A nanobody against a putative pterin-4-alpha-carbinolamine dehydratase

The starting design is a 112-residue nanobody, numbered sequentially, that sits against a helix, a loop and neighbouring strands of this Hyphomonadaceae protein. Structures and binding outcomes alike are computed, not measured.

Target: MMQTLTETEIKTLRALKPGWMLSEDGKSVSAKVEFDDFVEAFGFMTRVAFFAHEQDHHPEWSNVYNRVEILLSTHDADGLTERDMKLAKSIDNLLK

Starting binder: EVQLVESGGGLVQAGGSLRLSCVASGITISNDDLAWYRQPPGNERDWVATIDKYGTVYADSVKGRFTVSRDNAKNTLYLQMNSLEPEDTATYYCWDYPEWIWGQGTLVTVSS

In silico complex, binder last:
């Protein structure tokens, strides 16, 4: 059984760039990121997609022009797990 | 009309303190997820801190020096900045997560 993150681990995850909001039920985190234009936003998403593919863990996300909304959760565990932390760390490394 | 208005920026010496205010009008922010961001000259907007019902979280670069608070009666978000460094020089923005609204920003300049 995949373990969900502790309160301390969730706090660590939330403090990664671009800063993550915890959902009402505590089972997901979300972020909204704004770029200079569409090309920058799409480029960011493309880079995240490589990490998501490598890790076999994919965000739920959307893009409108220069805005990207991202949600991380582990559906099989009904919450946040080390897989969400790993992808969040990859995203943090992409953001200055 | 919904607006966020930041104030309290200015010139301060390294080691000094400032308190920024963000006053909301047209919405009630008492239960909203809110954040502070900053944009250094010539750089992208950078996340500083978030406050929500689970508390506050801070970027590593400001942890222990900055404190976010909220005054629901005044519909105002605050950023208390202590031990300021030249690297903290930026235009500071408050941000309302649900409405995707930015303020106009307030400039903070930290001199060495």

The binder's CDR2 reaches the target's helical Arg14 and its loop from Met21 to Glu24, while framework Trp47 lies against target Ala15, Pro18 and Gly19. CDR3 covers the target's strands around Lys32 and Glu34. Each mutant carries binder substitutions and is compared with the parent sequence, the best design so far.

Binder Tyr58 in CDR2 grazes target Ala15, and Trp100 in CDR3 rests on target Lys32, Glu34, Arg67 and Glu69. Is the Tyr58Met, Trp100Ala mutant likely to gain or lose affinity?

Prediction: Likely to lose a great deal. No reliable binding pose emerges. Removing the broad tryptophan ring is a plausible cause, though the substitutions are not separated.

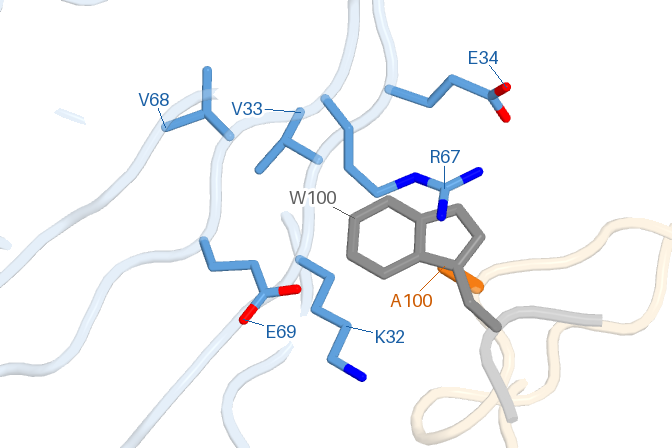
Trp100Ala near target Lys32, Glu34, Arg67 and Glu69, with the old side chain gray, the new one orange and the target blue. Only one of the repeated predictions is pictured each time, with dashes for its possible hydrogen bonds; some don't hold up in repeat predictions, and the text doesn't count them.

Binder Asp52 in CDR2 forms a salt bridge with target Arg14. Is the Asp52Trp mutant a weaker or stronger partner?

Prediction: Far weaker, it appears. The model cannot place it confidently, probably because a bulky neutral ring cannot replace the charge pair.

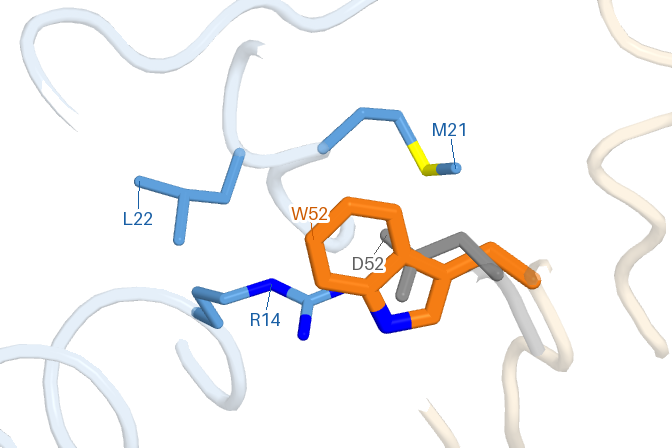
Asp52Trp near target Arg14, Met21 and Leu22.

Binder Tyr54 in CDR2 touches target Leu22 and hydrogen-bonds to the backbone of Ser23 and Glu24. Does binding survive Tyr54Trp intact?

Prediction: Yes, and it improves. Tryptophan bonds to the target backbone at Leu22 and Ser23 and lies against Leu22, Glu24 and Gly26. The larger ring seems to cover more loop while still donating a hydrogen bond. This becomes the parent sequence.

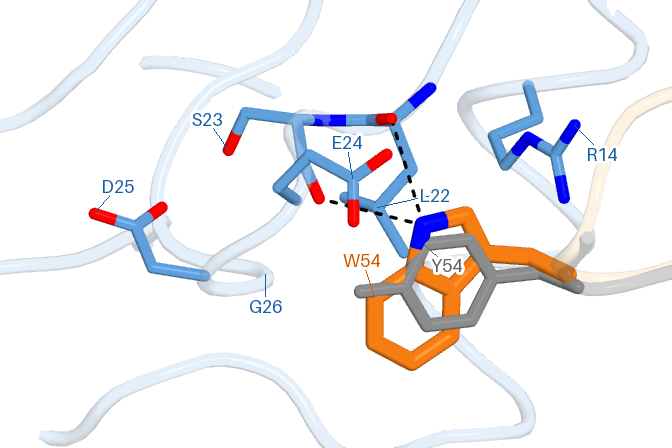
Tyr54Trp beside the target loop from Leu22 to Gly26.

Binder Trp54 holds that loop, while Trp100 rests on target Lys32, Arg67 and Glu69 and hydrogen-bonds to Glu34. Up, down or flat: how does Trp54Arg with Trp100Phe affect binding?

Prediction: Down. Arg54 touches target Leu22 and Glu24 without the backbone bonds, and Phe100 keeps only target Lys32 and Arg67. Binder Tyr97 also loses its hold on target Ser30 and Ala31. Either substitution could be responsible.

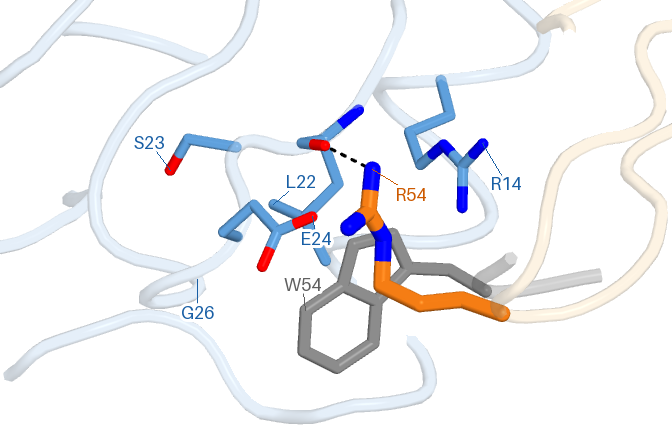
Trp54Arg near target Arg14, Leu22, Ser23, Glu24 and Gly26.

Binder Asp52 still pairs with target Arg14. What does Asp52Arg do to complex formation?

Prediction: Complex formation is strongly disfavoured. No dependable pose remains, presumably because the salt bridge gives way to facing positive charges.

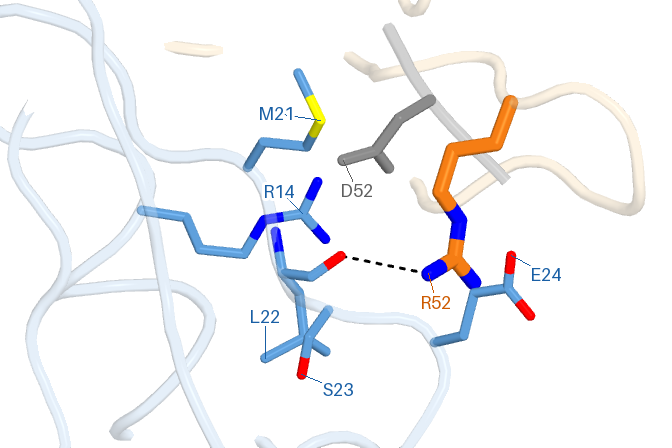
Asp52Arg near target Arg14 and Met21 to Glu24.

Binder Asp33 in CDR1 touches target Met21. Tyr97 in CDR3 contacts target Met21, Ala31 and Lys32, hydrogen-bonds to Ser30, and bonds through its own backbone to Lys32. Does Asp33Gln with Tyr97Gln hurt or help binding?

Prediction: It helps. Gln33 stays on target Met21, and Gln97 keeps only the Lys32 contacts. Binder Trp54 and Trp100 each lose a hydrogen bond, and Thr50 leaves target Met21, so the contacts do not explain the gain. Removing a charge beside methionine may help, but neither substitution is tested alone. Both enter the parent sequence.

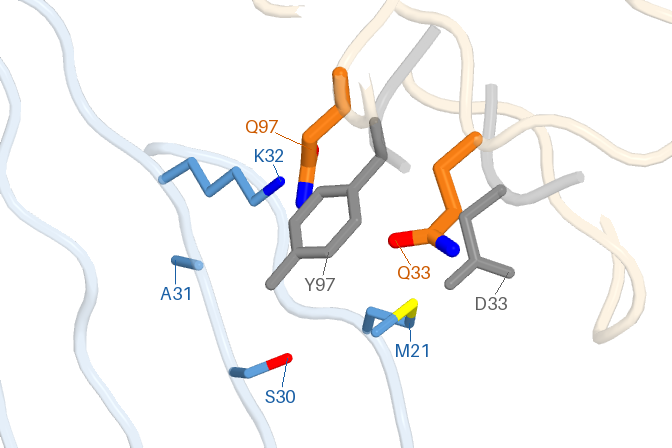
Asp33Gln and Tyr97Gln near target Met21, Ser30, Ala31 and Lys32.

Binder Ser30 in CDR1 has no consistent target contact. Is Ser30Ala likely to gain or lose affinity?

Prediction: Likely neither; affinity probably holds. Alanine also stays clear of the target, so the hydroxyl seems dispensable. The parent sequence stands.

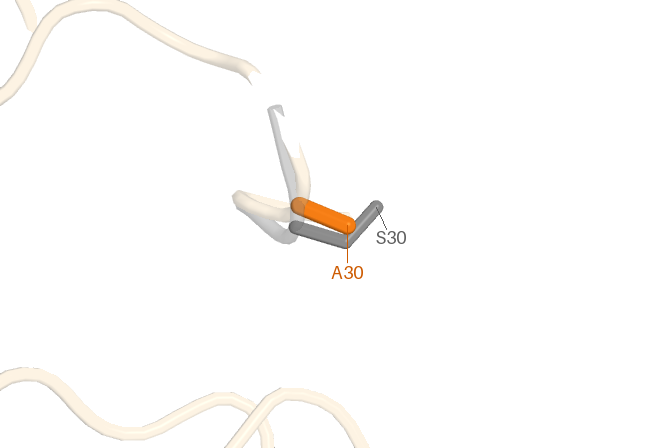
Ser30Ala, with no target residue close enough to draw.

Binder Lys53 in CDR2 makes a salt bridge with target Glu24. Is the Lys53Leu mutant a weaker or stronger partner?

Prediction: Weaker, it appears. Leucine touches Glu24 but cannot pair with its charge. That loss apparently outweighs gains elsewhere, including hydrogen bonds from binder Tyr37 and Trp54 to the target backbone.

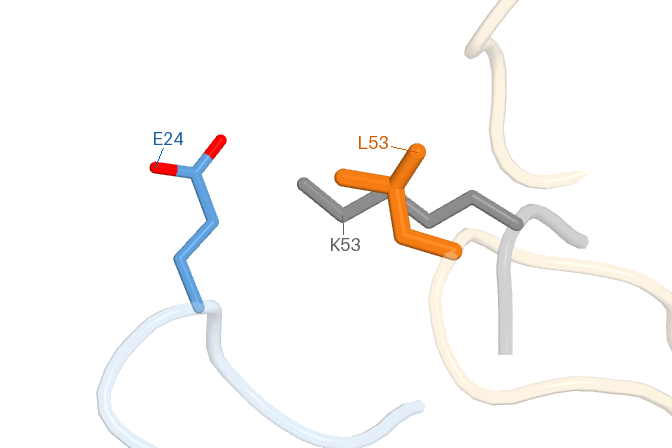
Lys53Leu beside target Glu24.

Binder Tyr58 only brushes target Ala15. Does binding survive Tyr58Asp intact?

Prediction: Yes, about intact. Aspartate brushes Ala15 just as lightly, suggesting that this ring matters little and pointing to Trp100Ala as the likelier problem in the first mutant. The parent sequence keeps tyrosine.

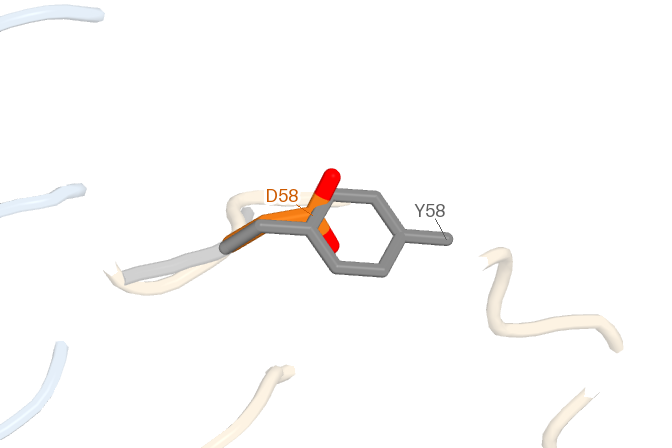
Tyr58Asp, with no target residue near enough to show.

Binder Val57 in CDR2 nestles against target Arg14 and Ala15, and Pro98 in CDR3 skims target Lys32. Does Val57His with Pro98Glu send binding up, down or leave it flat?

Prediction: Down, sharply. No credible pose is found. Histidine may crowd the target helix, or losing proline may loosen CDR3; the pair cannot tell us which.

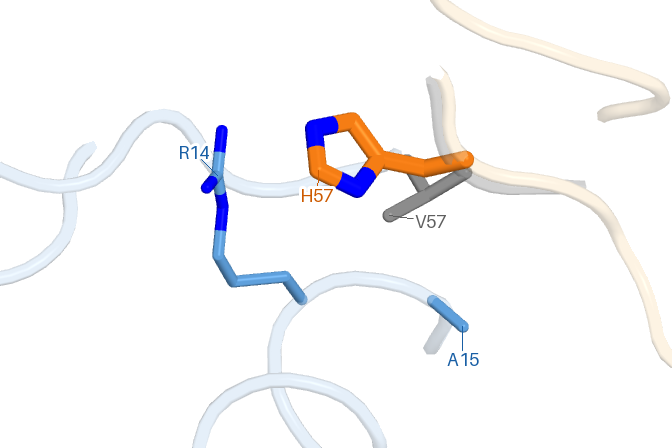
Val57His near target Arg14 and Ala15.

Binder Trp95 in CDR3 leans on target Lys32. How does Trp95Gln affect complex formation?

Prediction: Complex formation is disfavoured. Glutamine merely grazes target Glu34. Binder Pro98 gains a backbone bond to target Lys32, but Gln97 stops packing there. The ring probably gives the lysine's long hydrocarbon stem a surface that glutamine cannot.

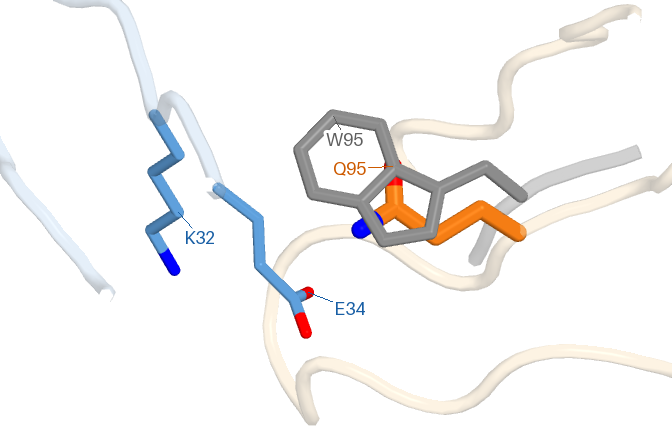
Trp95Gln near target Lys32 and Glu34.

Binder Val57 meets target Arg14 and Ala15, and Trp100 spans target Lys32, Glu34, Arg67 and Glu69. Does Val57Ile with Trp100Phe hurt or help binding?

Prediction: It hurts badly. Although both substitutions are conservative, the model finds no settled pose. Both positions may need a close fit, but their effects are not separated.

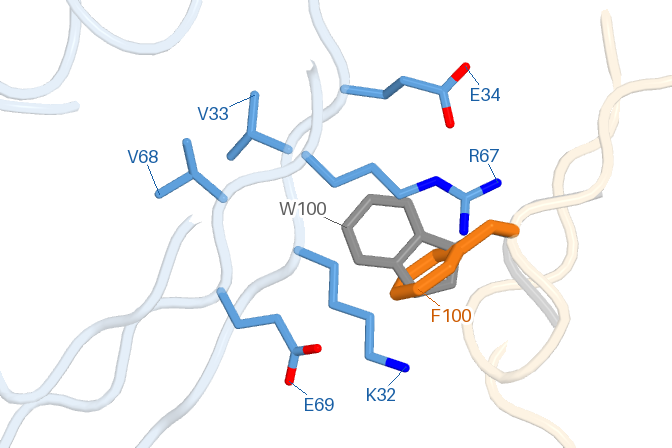
Trp100Phe, with mutant and parent superimposed, near target Lys32, Glu34, Arg67 and Glu69.

Binder Asp52 offers its negative charge to target Arg14. Is Asp52Thr likely to gain or lose affinity?

Prediction: Likely to lose much of it, with no trustworthy pose. Threonine is small and polar, so bulk alone cannot explain the losses here. Like tryptophan and arginine, it lacks the negative charge that seems essential.

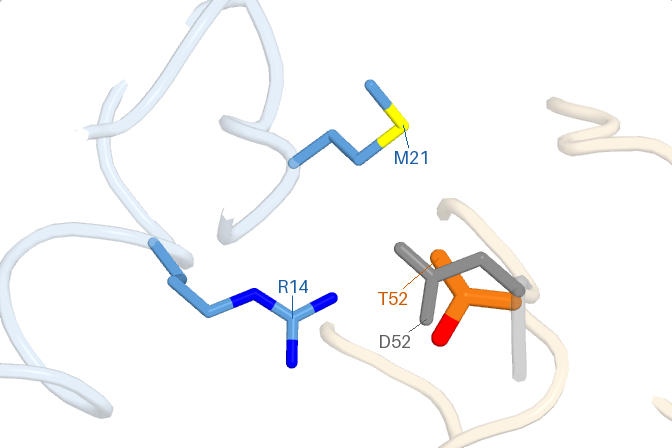
Asp52Thr near target Arg14 and Met21.

Binder Leu34 in CDR1 makes no lasting contact with the target. Is the Leu34Ile mutant a weaker or stronger partner?

Prediction: Stronger, it appears. Isoleucine makes no steady contact either, but binder Trp95 now reaches target Glu34, while Gln97 stops packing against target Lys32. The effect is presumably indirect, perhaps through the binder's internal packing. This becomes the parent sequence.

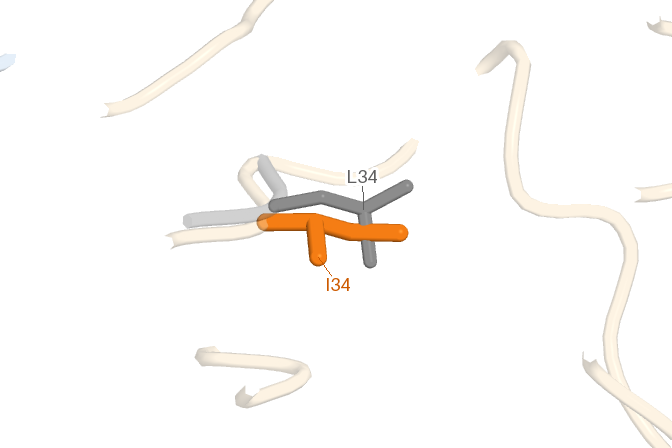
Leu34Ile, with no target residue within drawing range.

Binder Trp100 lies across target Lys32, Glu34, Arg67 and Glu69. Does binding survive Trp100Glu intact?

Prediction: No, it weakens greatly. Glutamate forms a salt bridge with target Lys32, but the pose shifts. Binder Trp47 loses its bond to target Pro18, and binder Glu44 nears the like-charged target Asp36. A charge pair seems a poor replacement for a broad ring on this patch of mixed charges.

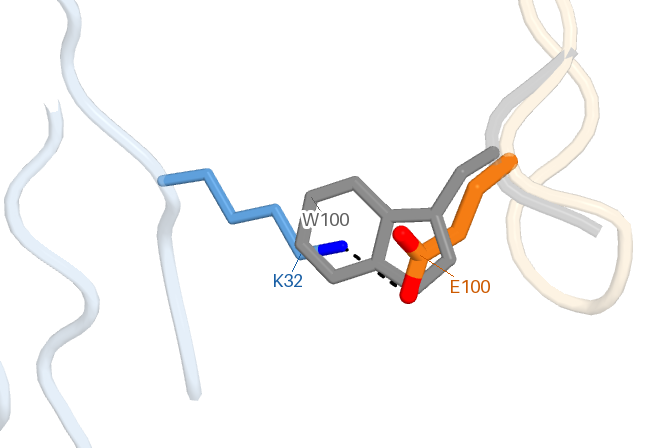
Trp100Glu beside target Lys32, with parent and mutant superimposed.

Binder Trp100 covers the same patch in the parent sequence. Up, down or flat: how does Trp100Ile affect binding?

Prediction: Far down. Isoleucine reaches only target Lys32, and binder Trp47 and Trp95 lose contacts too. Hydrophobicity alone appears insufficient without tryptophan's breadth.

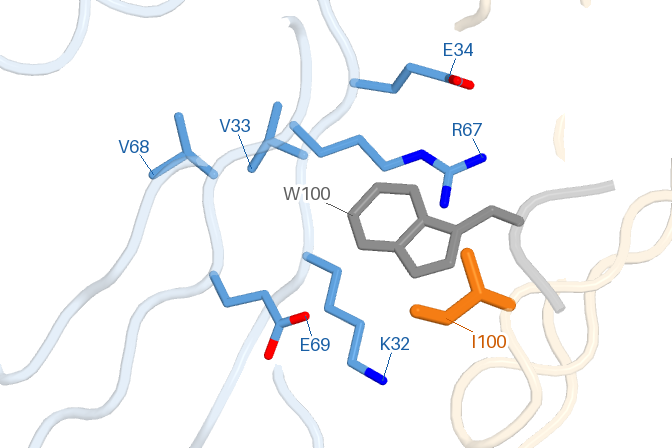
Trp100Ile near target Lys32, Glu34, Arg67 and Glu69.

The best design carries Asp33Gln, Leu34Ile, Tyr54Trp and Tyr97Gln. It is predicted to bind far better than the start, with a moderately confident interface.

Final binder: EVQLVESGGGLVQAGGSLRLSCVASGITISNDQIAWYRQPPGNERDWVATIDKWGTVYADSVKGRFTVSRDNAKNTLYLQMNSLEPEDTATYYCWDQPEWIWGQGTLVTVSS

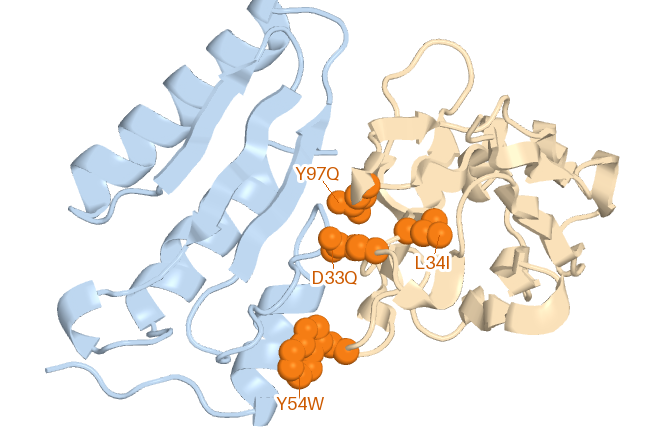
The final complex, with the target pale blue, the binder pale orange and the changed side chains as orange spheres.

The predictions favour a binder with complementary charges in CDR2: Asp52 for target Arg14 and Lys53 for target Glu24. They also favour broad rings, with Trp54 on the target's Leu22 loop, Trp95 on target Lys32 and Glu34, and Trp100 across the strands. Binder Trp47 and Trp102 add contacts but are never varied. Glutamines at binder positions 33 and 97 are favoured as a pair, as is isoleucine at 34, while positions 30 and 58 tolerate the single substitutions tried. The predictions argue against removing either salt bridge or shrinking Trp95 or Trp100, and suggest caution in enlarging Val57, which is changed only alongside other residues.